Q: What is the target, and where does the binder sit?

A: It is a cold-shock domain (CSD) protein from Actinomycetes. A nanobody covers a surface of strands, loops and a short helix, with both aromatic and charged side chains. All structures and outcomes here are computed predictions, not experimental measurements.

Q: Here are the sequences, each numbered sequentially rather than by an antibody scheme.

Target: MVTATVREWNDEEGWGVLDSPETPGGCFGHYSDIQAPGFRTLSPGQQVDLKWEAPGFKQDGYDYRAVSIAPRRA

Starting nanobody: EVQLVESGGGLVQPGGSLTLSCAASGFTFIIENGAWYRQAPGKKRELVAGIDEDGSATYMDSVKGRFTISRDNAKNSVYLQMNSLRAEDTAVYYCATQYRLLGLRDRRGNVLWGQGTLVTVSS

Co-folded model of the target and the binder:
Amino acid sequence: MVTATVREWNDEEGWGVLDSPETPGGCFGHYSDIQAPGFRTLSPGQQVDLKWEAPGFKQDGYDYRAVSIAPRRA
Amino acid sequence: EVQLVESGGGLVQPGGSLTLSCAASGFTFIIENGAWYRQAPGKKRELVAGIDEDGSATYMDSVKGRFTISRDNAKNSVYLQMNSLRAEDTAVYYCATQYRLLGLRDRRGNVLWGQGTLVTVSS
């Protein structure tokens, strides 16, 4: 679990990219990985707690993908 | 093919009310989460309200106490009740859903958007 910052988020398709020191090049995230009530979305610059994995192949061009994304605000 | 169809927009005076509706058409799918977004001319699209499958609702600060999001799972529909409307609420309102196809747990899920319905609040 690391602190990550949302680089970009595509609301149209429900995915984006998270940045953290442990995921060089970026981490692919999907709305289904977001742990929040209501509609699952993120904003650029938002800080989250990230669980990530390196699946051994590129996920949409990224070496890392999210397993869980928890927004840091209560 | 599945489509979302919004309705309920129109012209209303300040202080008035409107109910927006969003209904899925086509074959059956499971709506996990629903939302209403809006976009005024020259501004970024913003999330107005969201509702999850447990019925928990979230709202942007400027609409709290005035807008209510709701859902009817039997009709595959999401609604937005807008009360005490103000000029700054003028925008095109878009329905969005996060959904899965019936019978499978798809890790990725999908997002479906409506075409938008115009709400104008003017004297």

Each mutant is built on the best design so far, the template. What does N33D do in CDR1?

A: Predicted affinity rises, and this becomes the template. Binder Asn33 rests against target Gly38 and Phe39. Aspartate keeps the Phe39 contact and adds a salt bridge and a backbone hydrogen bond with target Arg40. Binder Glu32 also pairs with that arginine, though binder Gln98 stops packing against it. Complementary charge probably helps.

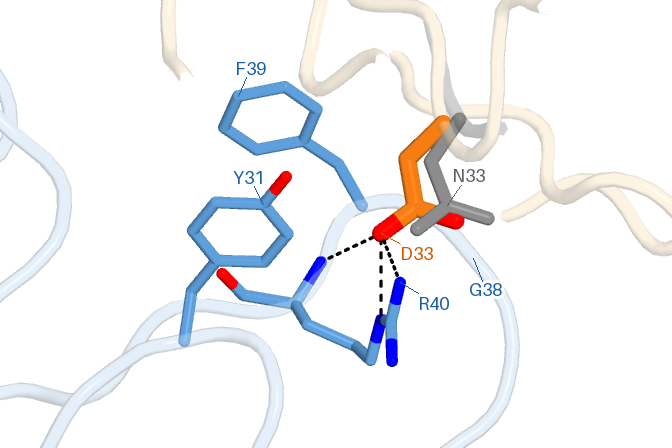
N33D beside target Tyr31, Gly38, Phe39 and Arg40, with the old side chain gray, the new one orange and target residues blue. Throughout, dashed lines are the polar contacts of just the one model drawn; some don't hold up in repeat predictions, and the text doesn't count them.

Q: And E32S, next door?

A: Predicted affinity falls sharply. Binder Glu32 hydrogen-bonds to target Tyr31 and pairs with target Arg40. The mutant has no reliable pose, but a short, neutral serine presumably cannot do both jobs.

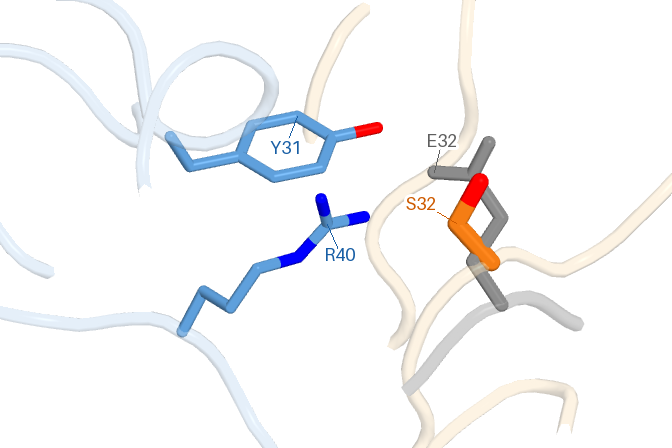
E32S beside target Tyr31 and Arg40.

Q: How does Q98V fare in CDR3?

A: It brings a large fall in predicted affinity. Binder Gln98 lies against target Tyr31 and Phe39 and hydrogen-bonds to the target's Arg40 backbone. Valine's side chain cannot make that bond, a plausible cause, though the mutant's placement is uncertain.

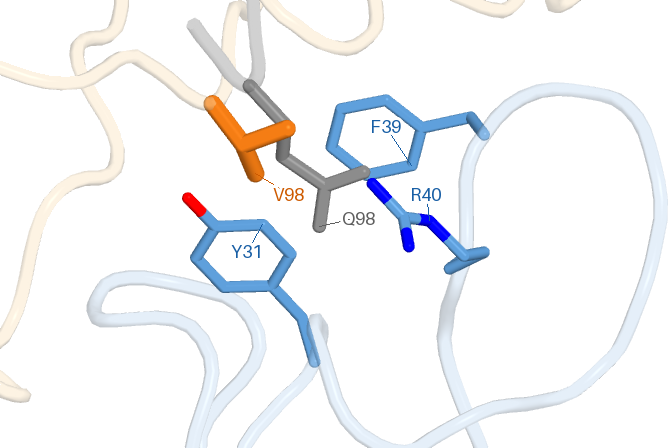
Q98V with target Tyr31, Phe39 and Arg40.

Q: What about D52E in CDR2?

A: Predicted affinity falls steeply, and no dependable pose emerges. Binder Asp52 touches target Gly38 and hydrogen-bonds to its backbone. Glutamate keeps the charge, so its extra length is the likely problem.

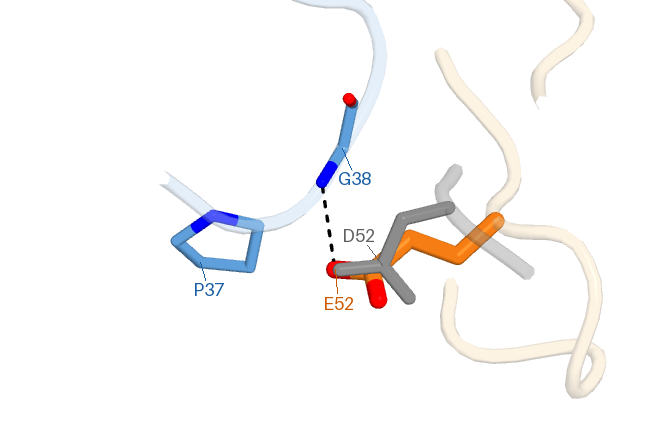
D52E near target Pro37 and Gly38.

Q: What happens with G34M/N110G, spanning CDR1 and CDR3?

A: Predicted affinity falls. Binder position 34 only grazes target Phe39 either way. Binder Gly110 loses the backbone hydrogen bond that asparagine makes to target Tyr31, and binder Val111 leaves that ring. Glycine may loosen the loop, but either replacement could contribute.

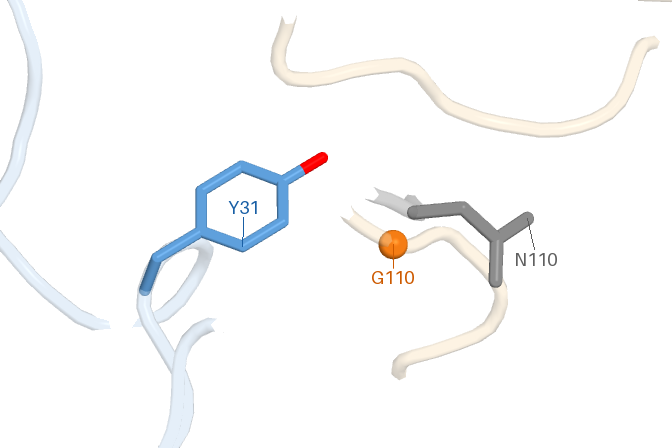
N110G beside target Tyr31.

Q: And D33I/G34D?

A: This mutant's predicted affinity falls a long way, leaving its pose unclear. Isoleucine cannot reproduce binder Asp33's salt bridge to target Arg40, while binder Asp34 adds charge where glycine skims target Phe39. Their effects cannot be separated.

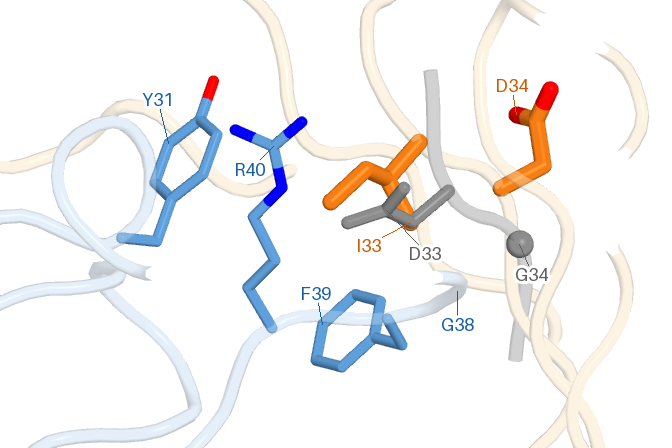
D33I/G34D with target Tyr31, Gly38, Phe39 and Arg40.

Q: What does R108Y do in CDR3?

A: Predicted affinity rises, and the replacement joins N33D in the template. Binder Arg108 pairs with target Asp33 but sits near the like charge of target Arg65. Tyrosine instead packs against target Phe28, His30 and Gln59, a patch that seems to suit a neutral ring. Binder Arg107 gains a salt bridge to target Glu53 and settles against target Arg65 despite their shared charge.

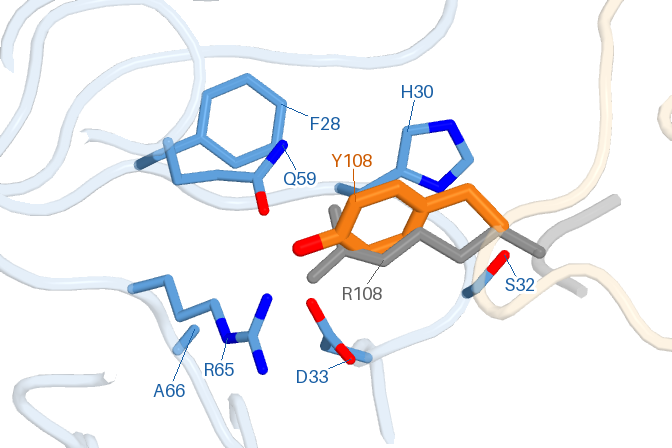
R108Y among target Phe28, His30, Asp33, Gln59 and Arg65.

Q: How about E32D/R107Y?

A: There is a fall in predicted affinity. Binder Asp32 still bonds to target Tyr31 but lacks the salt bridge to target Arg40. Binder Tyr107 finds no stable partner, giving up target Glu53, Arg65 and Ala66. CDR3 also loses backbone bonds to target Tyr31 and Ser32. Together these losses apparently outweigh new contacts from binder Asp33 and Trp113.

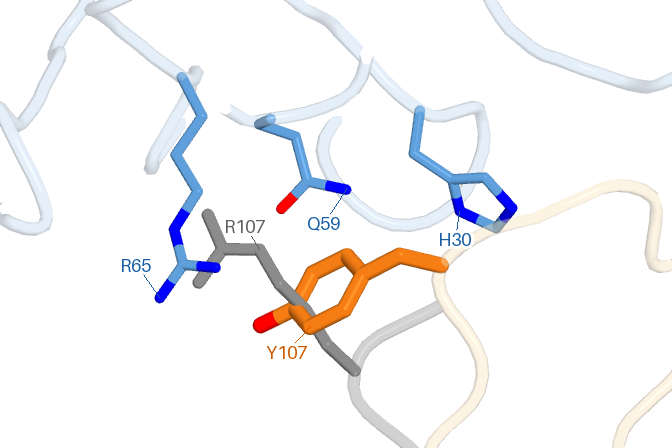
R107Y near target His30, Gln59 and Arg65, with the old binder laid onto the new pose.

Q: And G109F/V111K, further along CDR3?

A: Predicted affinity falls heavily. Binder Gly109 makes backbone hydrogen bonds to target His30 and Ser32, whereas phenylalanine merely brushes target Glu13. Binder Lys111 gains a salt bridge to target Asp11 but loses valine's contact with target Tyr31. Binder Arg107 and Tyr108 lose contacts too, suggesting a displaced loop that gains elsewhere cannot offset.

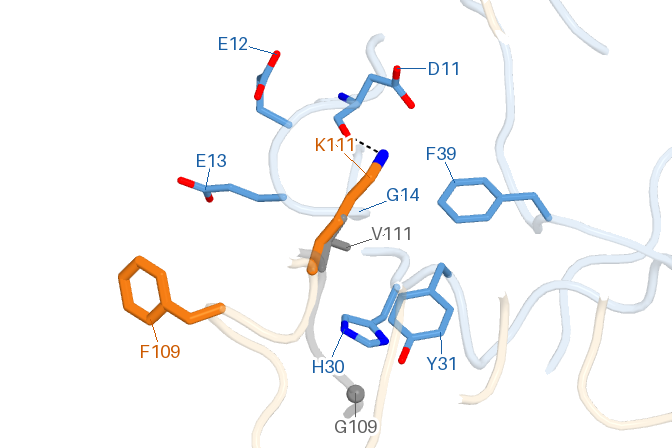
G109F/V111K with target Asp11, Glu13, His30, Tyr31 and Phe39.

Q: What does S56G do in CDR2?

A: A large fall in predicted affinity follows. Binder Ser56 only skims target Pro37 and Gly38, and glycine still skims the latter. The contacts do not explain this result.

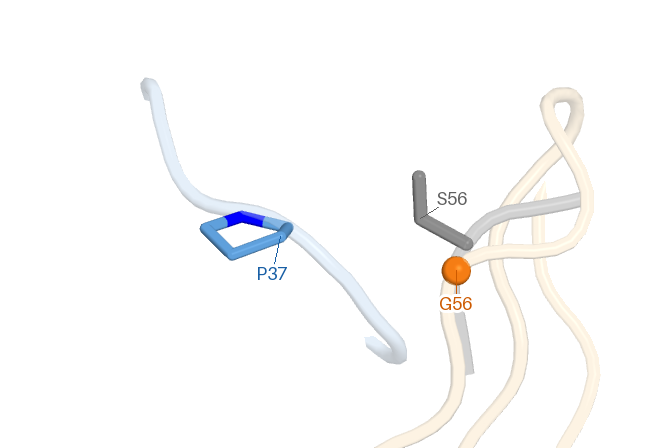
S56G near target Pro37.

Q: And T97N, at the base of CDR3?

A: Predicted affinity again falls sharply, with no trustworthy pose. Binder Thr97 hardly meets target Phe39, so direct contacts offer little explanation. It may support the loop's shape.

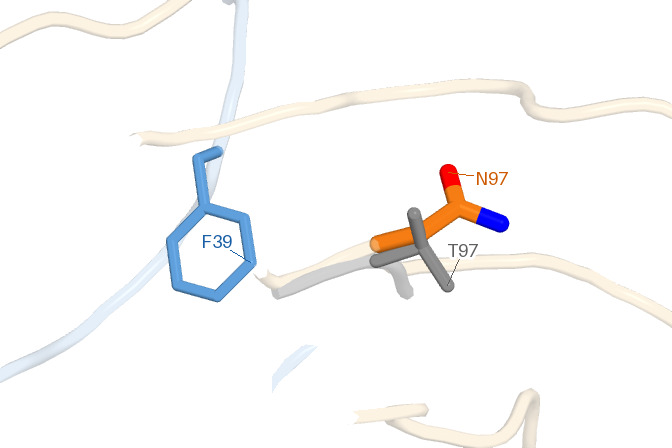
T97N near target Phe39.

Q: How does N110H compare with the template?

A: Predicted affinity holds about level, so the template keeps Asn110. Both residues bond to target Tyr31 through the binder's backbone, which may explain the tolerance.

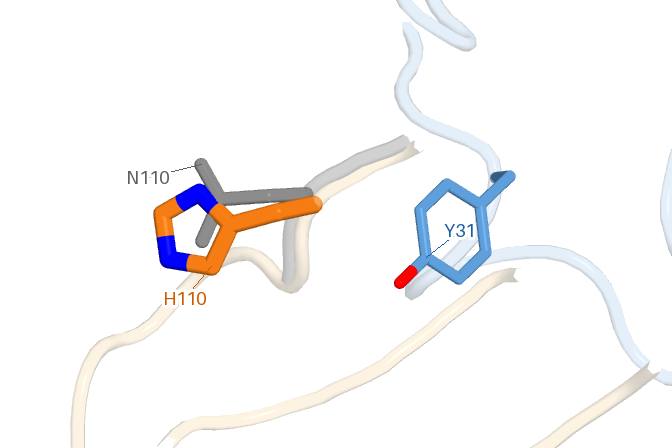
N110H beside target Tyr31.

Q: What about G34N?

A: It makes predicted affinity fall. Both residues have only a glancing contact with target Phe39, which leaves the cause open. A side chain here might crowd the nanobody itself.

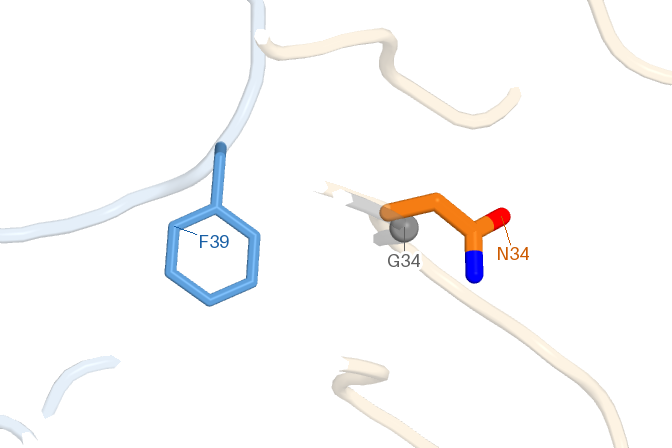
G34N near target Phe39.

Q: What comes of D33N/N110H?

A: Predicted affinity rises, and both replacements enter the template. Binder Asn33 stays against target Gly38 and Phe39, and binder His110 keeps the backbone bond to target Tyr31. Binder positions 32 and 33 lose their salt bridges to target Arg40, while binder Arg100 gains a hydrogen bond to target Ser32. Since N110H alone is neutral, the return to asparagine seems to matter, perhaps jointly with histidine. Given the N33D result, the preference at position 33 appears to depend on context.

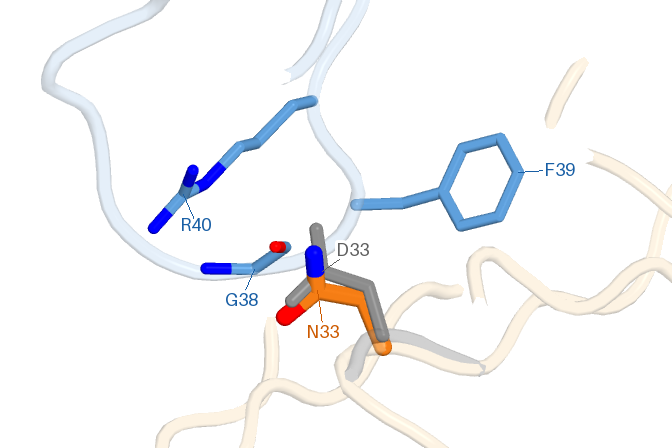
D33N beside target Gly38, Phe39 and Arg40.

Q: And A35S/D52S, in CDR1 and CDR2?

A: Predicted affinity falls for this pair. Binder Ser35 still meets target Phe39, though a hydroxyl may suit that ring less well. Binder Ser52 keeps the hydrogen bond to target Gly38 but loses the packing. Elsewhere on the binder, Glu32 regains its salt bridge and Val111 reaches target Glu12, but Arg100 and Trp113 lose hydrogen bonds. Neither replacement can be singled out.

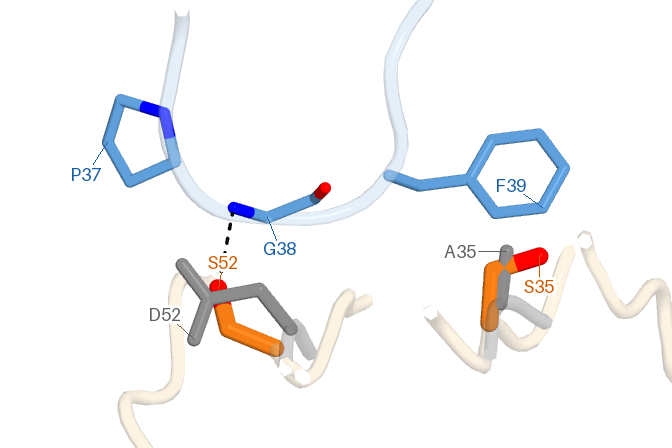
A35S/D52S with target Pro37, Gly38 and Phe39.

Q: What does S56R/Y108A do?

A: Predicted affinity falls far below the template's. Binder Arg56 gains contact with target Pro37, but binder Ala108 gives up the ring's packing against target Phe28, His30 and Gln59. Binder Arg100 and Gly109 also lose their bonds to target Ser32. The missing ring is a plausible cause, though the arginine may contribute.

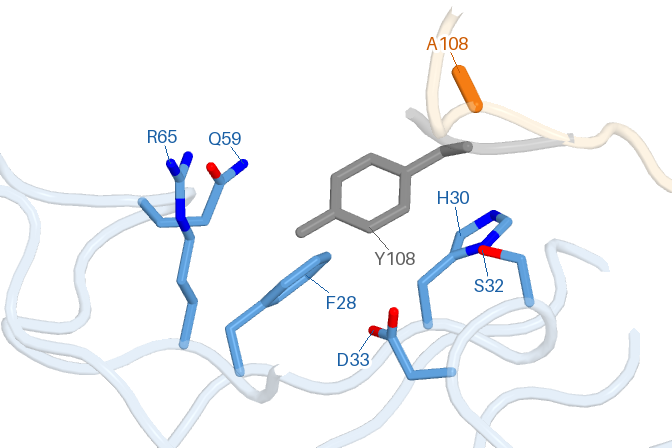
Y108A among target Phe28, His30, Ser32 and Gln59.

Q: And G34P?

A: The fall in predicted affinity is large. Proline, like glycine, scarcely reaches target Phe39, but binder Glu32 and Asp52 lose their hydrogen bonds to target Tyr31 and Gly38, respectively. Its constrained backbone may shift these neighbours.

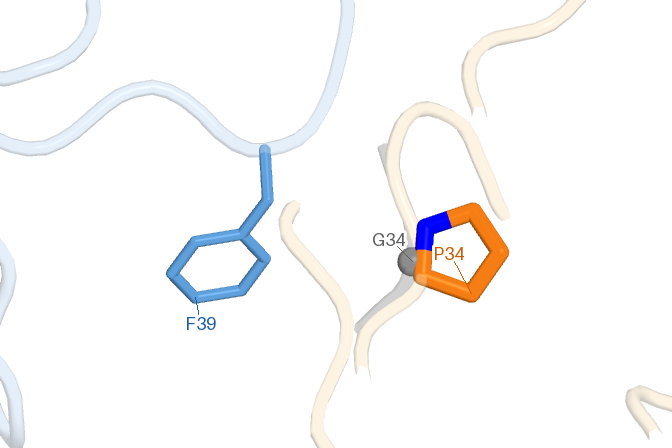
G34P near target Phe39.

Q: Which design ranks highest overall?

A: The template carrying R108Y/N110H, with position 33 back at its starting asparagine. Its predicted affinity is far above the start's, and its interface is modelled with confidence.

Final nanobody: EVQLVESGGGLVQPGGSLTLSCAASGFTFIIENGAWYRQAPGKKRELVAGIDEDGSATYMDSVKGRFTISRDNAKNSVYLQMNSLRAEDTAVYYCATQYRLLGLRDRYGHVLWGQGTLVTVSS

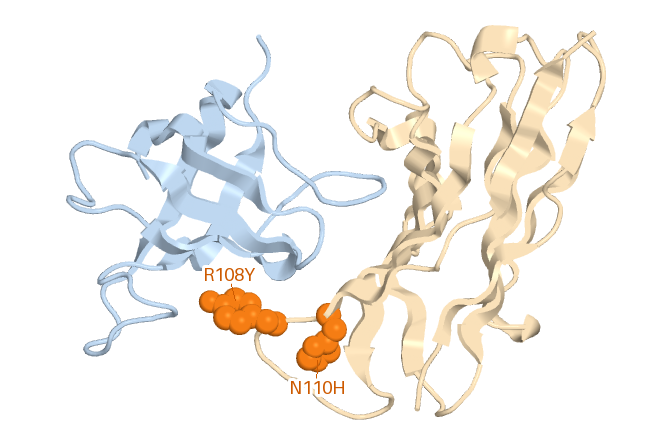
The whole final complex, with the target pale blue, the binder pale orange and the side chains that differ from the start as orange spheres.

Q: What does this target want from a binder?

A: The predictions favor a close fit around target Phe39, supplied by binder Asn33, Ala35, Tyr37, Ala96 and Gln98. They also favor polar side chains of particular lengths: binder Glu32 for target Tyr31, and binder Asp52 and Gln98 for the target backbone at Gly38 and Arg40. Binder position 33 takes asparagine or aspartate, depending on context.

In CDR3, they favor an aromatic Tyr108 against target Phe28, His30 and Gln59, and Arg107 paired with target Glu53. Binder Gly109 and histidine or asparagine at 110 supply backbone bonds, while binder Val111 covers target Tyr31. From the framework, Arg45 and Trp113 engage target Glu12, though neither is varied here.

The predictions disfavor replacing binder Gly34, Ser56 or Thr97, however little they touch the target, and disfavor new contacts that come at the cost of CDR3's backbone hydrogen bonds.